# A minibinder against a clostridial zinc ribbon protein

The starting design is an 83-residue minibinder that lays a short strand and two of its three helices against a zinc ribbon domain-containing protein from Clostridium. All structures and binding outcomes here are predictions, with no measurements behind them.

Target sequence: MNFRDELEKLELLLKAIPETDKKILDSFSNILKGFNDRLEEIEVNIETLQENVEFLNSDLSEIQDDLFEEVSLEDLEDFDEGFEEVTCSNCNKPIFIEKSALVNNEIIPCPFCGESIE

Starting binder: SPPPSLRLNQRLIREMAEEIVRRYRESPDKSRESYHRYEREFYRLLRELIEEQARLEGKSLTEREIGRFVAGQQLMTWMPLAQ

A model of the two together, with the target as the first chain:
Amino acid sequence: MNFRDELEKLELLLKAIPETDKKILDSFSNILKGFNDRLEEIEVNIETLQENVEFLNSDLSEIQDDLFEEVSLEDLEDFDEGFEEVTCSNCNKPIFIEKSALVNNEIIPCPFCGESIE
Amino acid sequence: SPPPSLRLNQRLIREMAEEIVRRYRESPDKSRESYHRYEREFYRLLRELIEEQARLEGKSLTEREIGRFVAGQQLMTWMPLAQ
């Protein structure tokens, strides 16, 4: 391959082209350059959008972790000091009731069946 | 053998308690019986949340375990708001 030979061939072809045909070819070339420039712009925009999606996904995961907290029954052990387990005589389900309400003989409806707790 | 655990939406639970406490405080009846009716409403809704969360996590909890989760959340959210 000789670059100089290919350039000379192109110059000869250009001389053989009527002036109106040359204008048409130049117009097509400008349109193709414009398309290429827009394609490059779109490629950059796609990369930016992909980065934004990755960032949003990371933020969503952090928000979910902030909204939901792992709660273990072992962690609740100290809270049991304020509550006493009572079995409802009507539905036989265990219920945790405020110790103060039991001491004061308050009327407490069962959350399951609605009957008063003994 | 680790104790049962659940991932709970503490903000949602607090918002539920706040709404029900607001309704109790706006009601004309401030008797202890009225207080316990509103507390029972919160208890039922909280139990539904805990049961659904256990189902979503693929966990089988006993009635006692569910009750302890409910009581713990009641202590952390309802009790401070209703006092």
């Amino acid at each position: 391959m000789n670059f100089r030979d290919e350039l000379e061939k192109l110059e000869l072809l250009l001389k053989a082209i009527p002036e109106t045909d040359k204008k048409i070819l130049d117009s097509f070339s400008n349109i193709l350059k414009g398309f290429n420039d827009r394609l490059e712009e779109i490629e950059v925009n796609i990369e930016t959008l992909q980065e934004n999606v990755e960032f949003l996904n990371s933020d969503l995961s952090e928000i979910q972790d902030d909204l939901f907290e792992e709660v273990s029954l072992e962690d609740l052990e100290d809270f049991d000091e304020g509550f006493e387990e009572v079995t409802c005589s009507n539905c036989n389900k265990p219920i945790f009731i405020e110790k103060s309400a039991l001491v004061n003989n308050e009327i407490i409806p069962c959350p399951f069946c609605g009957e008063s707790i003994e | 053998s680790p104790p049962p655990s659940l991932r709970l939406n503490q903000r949602l639970i607090r918002e539920m308690a706040e709404e029900i406490v607001r309704r109790y405080r706006e009601s004309p009846d401030k008797s202890r019986e009225s207080y316990h009716r509103y507390e029972r409403e919160f208890y039922r809704l909280l139990r539904e949340l805990i049961e659904e969360q256990a189902r979503l996590e693929g966990k089988s909890l006993t009635e006692r375990e569910i009750g302890r989760f409910v009581a713990g959340q009641q202590l952390m959210t309802w009790m401070p708001l209703a006092q």

The binder's strand pairs with the target's backbone at Glu69 and Val71. Its second helix covers the target loop bearing Ile108, Pro109, Pro111 and Phe112, while its third lies across target Leu73, Phe79, Phe83 and Phe96. Each trial makes one or two replacements in the binder and is compared with the running best, initially this design.

## The strand and the helical faces

Trial 1 changes Pro4 to Leu, just before the strand, where the proline rests against target Leu73 and shares a backbone hydrogen bond with it. Predicted affinity is essentially unchanged, so Pro4 stays. Leucine keeps both interactions, suggesting that the proline ring is dispensable.

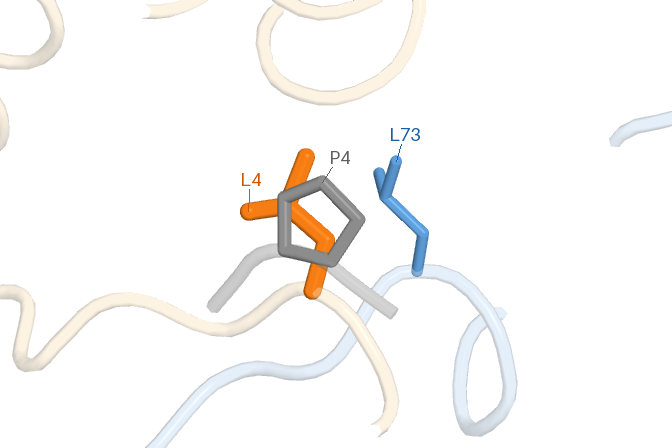
Pro4 to Leu beside target Leu73, with the old side chain gray, the new one orange and target residues blue. Each close-up shows one of several predicted models, with close polar atoms joined by dashes; the text counts only contacts that most of the models share.

Trial 2 takes Arg47 to Glu in the second helix, where arginine lies against target Phe112. The prediction is level, and the replacement is set aside. Glutamate still meets Phe112 and forms a salt bridge with target Lys93, but binder Arg32 loses its bridge to target Glu106, possibly cancelling any benefit.

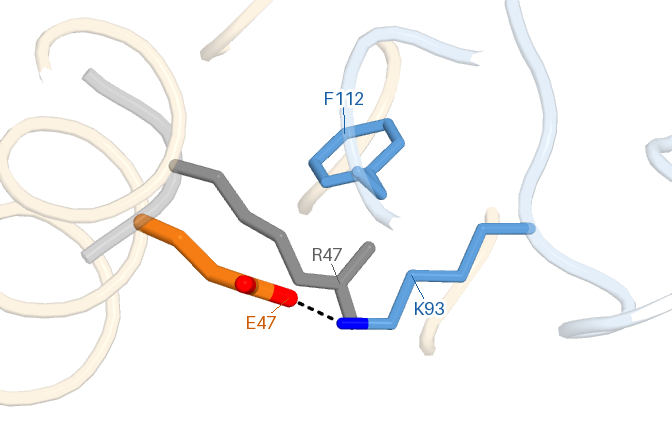
Arg47 to Glu, with target Lys93 and Phe112.

In trial 3, Arg68 to Ile alters a third-helix residue that touches target Phe96. This is expected to reduce affinity, and Arg68 remains. The variant cannot be placed reliably on the target, so there are no new contacts to interpret. Perhaps a stiff, β-branched side chain substitutes poorly for a flexible, polar one here.

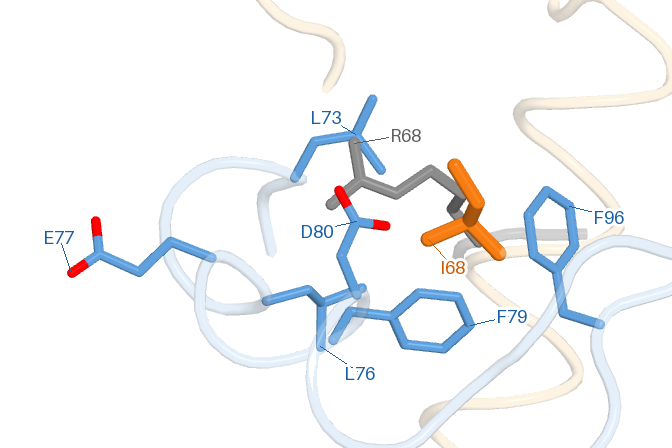
Arg68 to Ile, with target Leu73, Phe79, Asp80 and Phe96.

Trial 4 combines Leu6 to Ile in the strand with Gln74 to Ile in the third helix. Leu6 pairs through its backbone with target Val71, and Gln74 touches target Phe83. The result is a predicted gain, and both replacements enter the running best. Each isoleucine keeps its predecessor's contact. β-branching generally suits a strand, and a hydrocarbon suits an aromatic neighbour, so either or both could be responsible.

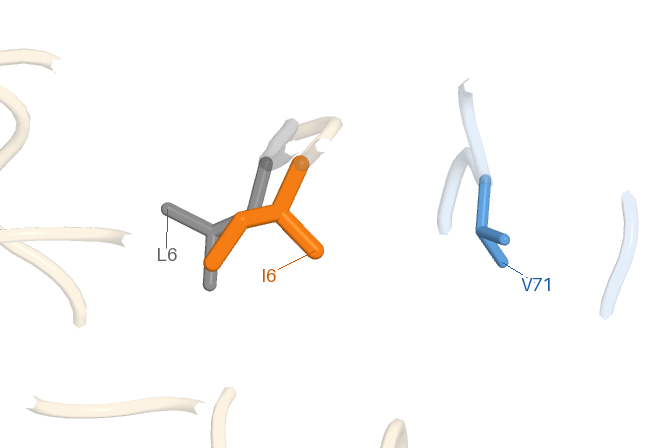
Leu6 to Ile opposite target Val71.

## The proline-bearing loop and acidic edges

Trial 5 changes Arg40 to Met in the second helix. The arginine lies over target Ile108, Pro109 and Pro111 and hydrogen-bonds to the backbone of target Phe96. The replacement is expected to enhance affinity and is carried forward. Methionine gives up the hydrogen bond, keeps the loop contacts and reaches target Ile97. This largely nonpolar patch probably prefers an uncharged occupant.

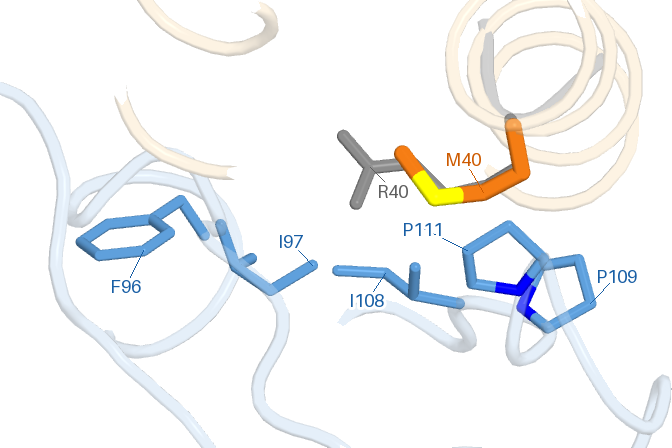
Arg40 to Met among target Phe96, Ile97, Ile108, Pro109 and Pro111.

Earlier in that helix, trial 6 pairs Glu33 to Pro with His36 to Arg. Glu33 touches target Ile107, while His36 meets target Ile108 and hydrogen-bonds to target Glu106. No appreciable change is predicted, and neither is kept. Both isoleucines remain in contact, and Arg36 forms salt bridges with target Glu98 and Glu106. Those bridges may be worth little, or proline may offset them by straining the helix.

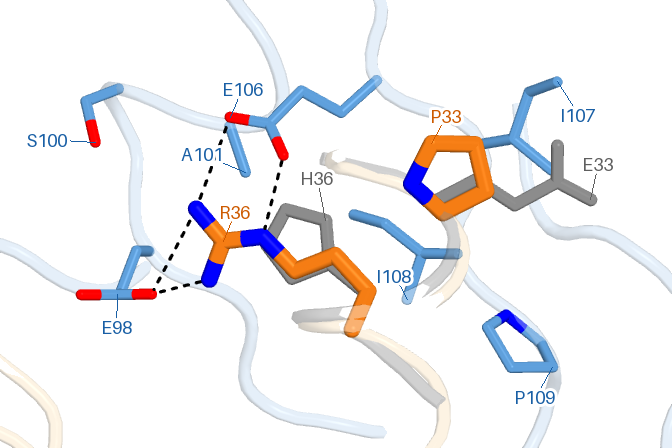
Glu33 to Pro and His36 to Arg, near target Glu98, Glu106, Ile107 and Ile108.

Trial 7 takes Met76 to Arg in the third helix, where methionine only grazes target Leu76. Computed affinity holds steady, leaving the running best as it is. Arginine finds a salt bridge with target Glu69, which may only repay the cost of drawing the charges out of water.

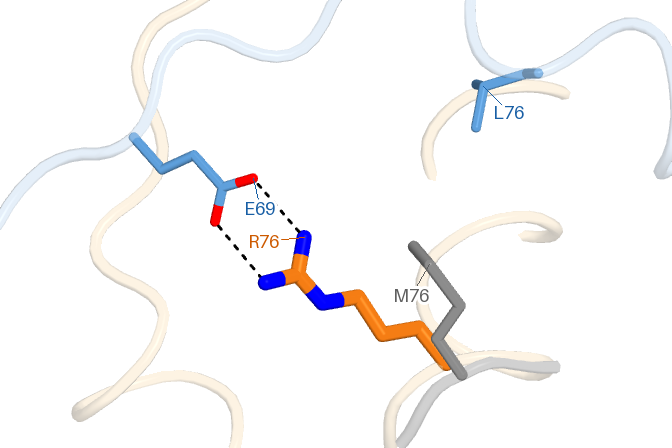
Met76 to Arg, with target Glu69 and Leu76.

Trial 8 makes two replacements, Glu33 to Ile and Met40 to Thr. Glu33 sits against target Ile107, and Met40 spans target Ile97, Ile108, Pro109 and Pro111. The pair is predicted to be neutral and is not adopted. Ile33 keeps its neighbour, while Thr40 loses both isoleucines, retains the prolines and hydrogen-bonds to the Pro109 backbone. A smaller uncharged residue may therefore serve at position 40, although Ile33 could be compensating.

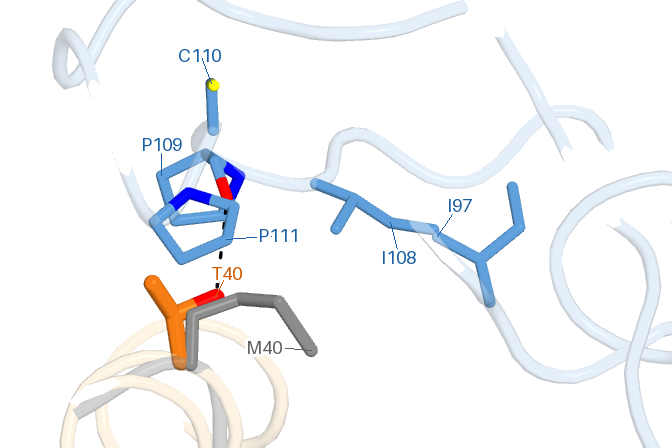
Met40 to Thr, with target Ile97, Ile108, Pro109 and Pro111.

## The aromatic patches and the paired strand

Trial 9 changes Ile74 to Gln and Leu75 to Phe, at third-helix positions touching target Phe83 and Phe79 respectively. A predicted loss follows, so both are dropped. Gln74 still meets Phe83, and Phe75 touches both rings. Restoring a polar side chain may be costly, or the added ring may crowd the patch; the trial cannot separate the two.

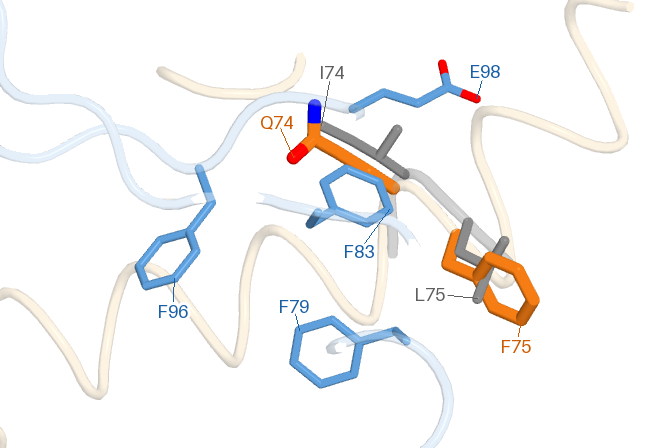
Ile74 to Gln and Leu75 to Phe, beside target Phe79 and Phe83.

In trial 10, Leu8 to Ser alters a strand residue whose backbone pairs with target Glu69 and whose side chain covers target Val71. Affinity is expected to fall, and Leu8 stays. Serine preserves the backbone bond but no longer reaches Val71, suggesting that the strand needs hydrophobic packing as well as pairing.

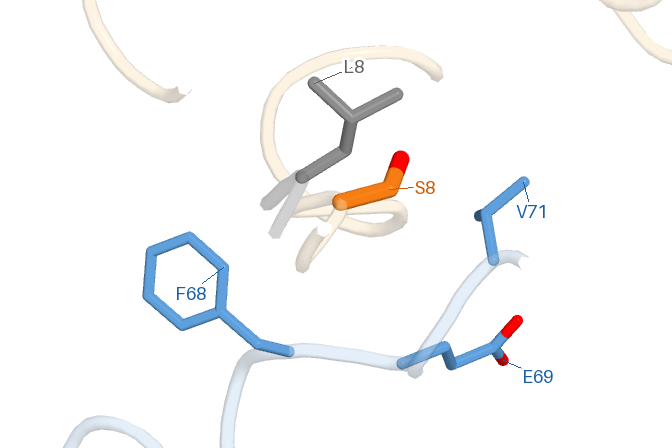
Leu8 to Ser, with target Phe68, Glu69 and Val71.

Trial 11 takes Leu75 to Met, where the third-helix leucine rests on target Phe79. The prediction scarcely moves, and leucine is retained. Methionine touches target Phe79 and Phe83, as phenylalanine did, so reaching the second ring seems to offer no advantage in itself.

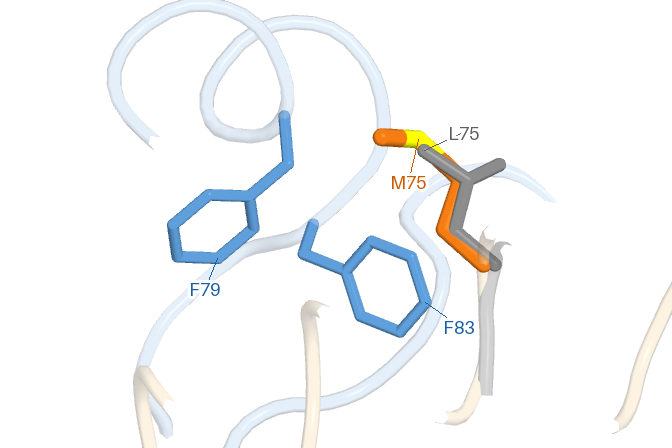
Leu75 to Met beside target Phe79 and Phe83.

Trial 12 changes Arg47 to Tyr, at the second helix's contact with target Phe112. This gives a predicted gain, and Tyr47 joins the running best. Tyrosine keeps the contact, and binder Arg44 now meets Phe112 too. Elsewhere, binder Lys59 and Glu63 form salt bridges with target Glu70 and Lys93 respectively. An aromatic partner plausibly suits Phe112, though these surrounding adjustments may contribute.

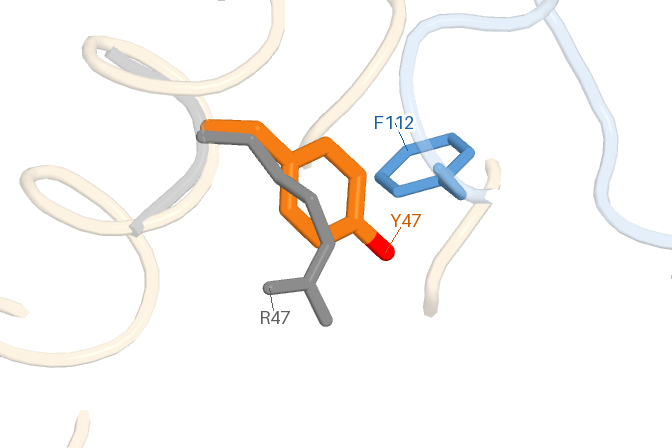
Arg47 to Tyr against target Phe112.

## The third helix and its neighbours

In trial 13, Arg64 to Ala trims a side chain that touches target Phe96 and forms a salt bridge with target Glu85. Predicted affinity is about the same, and Arg64 remains. Alanine loses both partners and touches target Pro94 instead, so the bridge appears dispensable.

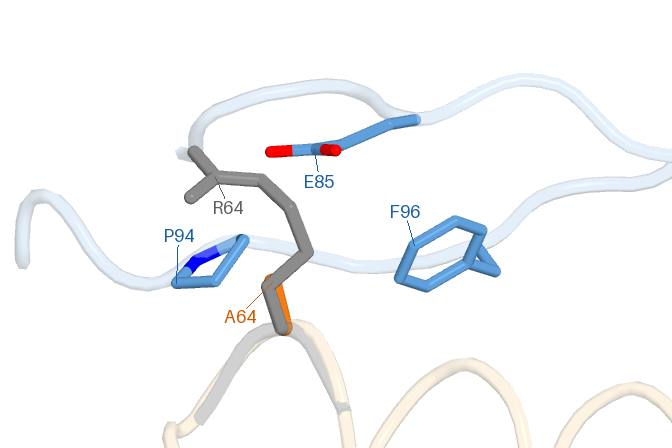
Arg64 to Ala, with target Glu85, Pro94 and Phe96.

Trial 14 reverses a charge with Arg68 to Glu. In the running best, this arginine lies against target Leu73 and Phe96 and pairs with target Asp80. Neither gain nor loss is predicted, so arginine stays. Glutamate keeps both nonpolar contacts and adds target Phe79, despite sitting near the like charge of Asp80. Taken with the isoleucine result, this suggests that shape or flexibility matters more than the sign of the charge.

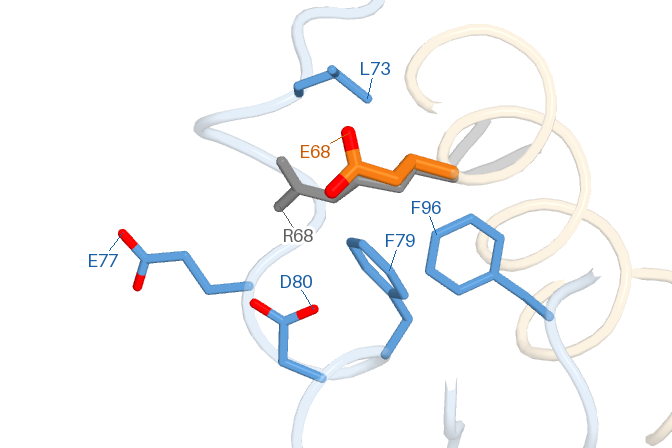
Arg68 to Glu among target Leu73, Phe79, Asp80 and Phe96.

Trial 15 takes Phe69 to Thr, where the ring spans target Val71, Ser72, Leu73 and Leu76. The replacement is expected to reduce affinity and is discarded. Threonine reaches only Leu73, and is probably too small to cover this junction of target strand and helix.

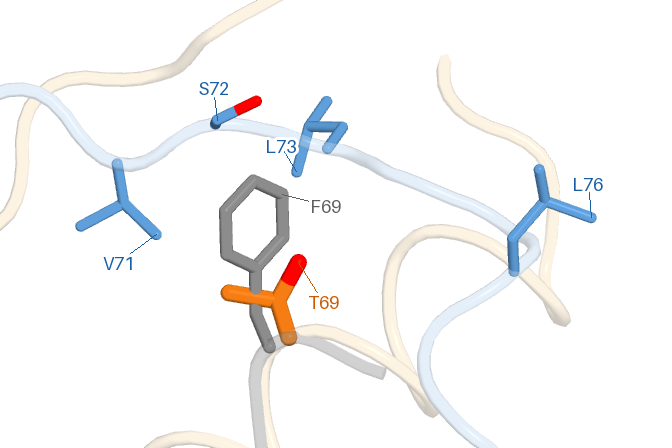
Phe69 to Thr, with target Val71, Ser72, Leu73 and Leu76.

Trial 16 combines Ile6 to Asn in the strand with Ala71 to Ile in the third helix. Ile6 makes a backbone hydrogen bond with target Val71, and binder Ala71 sits against target Phe83 and Phe96. The outcome is a predicted loss, and neither is kept. Both new residues preserve these contacts, while binder Met40 loses target Ile97, so the contacts explain little. Asparagine may weaken the strand, or isoleucine may be too bulky against the rings.

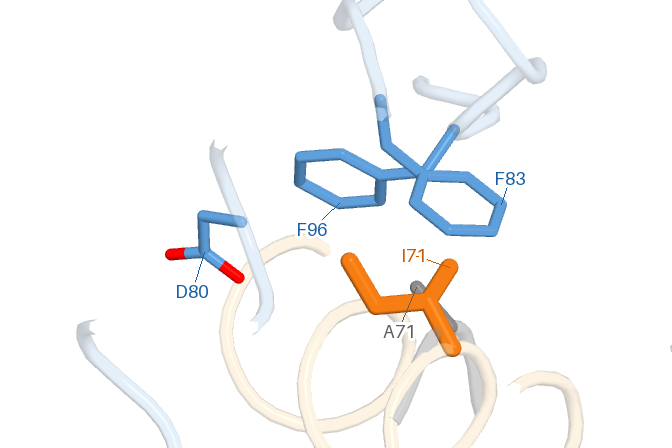
Ala71 to Ile, with target Asp80, Phe83 and Phe96.

## The whole interface

The best design overall comes from trial 12 and carries Leu6 to Ile, Arg40 to Met, Arg47 to Tyr and Gln74 to Ile. Together they give a large predicted gain over the start, with a confidently modelled interface.

Final binder: SPPPSIRLNQRLIREMAEEIVRRYRESPDKSRESYHRYEMEFYRLLYELIEEQARLEGKSLTEREIGRFVAGQILMTWMPLAQ

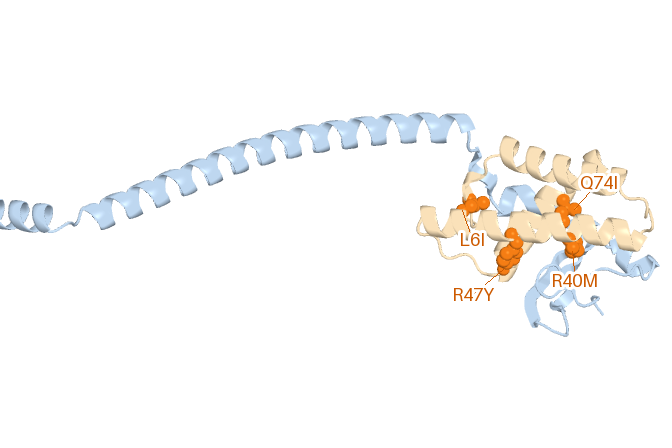
The final complex, with the target pale blue, the binder pale orange and side chains that differ from the start as orange spheres.

The predictions favor a binder that pairs with the target's strand and covers its nonpolar patches. Leu8 and Phe69 appear to anchor the region around target Val71 and Leu73, and small polar replacements are best avoided at both. On the second helix, the preference is for an uncharged residue such as Met40 over the target's prolines and an aromatic Tyr47 against target Phe112.

Evidence from paired replacements is less certain, but it favors a strand-forming Ile6, a small Ala71 and a hydrophobic Ile74. Position 75 accepts leucine or methionine, while position 68 accepts arginine or glutamate but disfavors isoleucine. Adding a salt bridge brings no predicted benefit by itself, and those made by Arg64 and Arg68 can be spared. Above all, the predictions favor nonpolar side chains sized to the surface beneath them.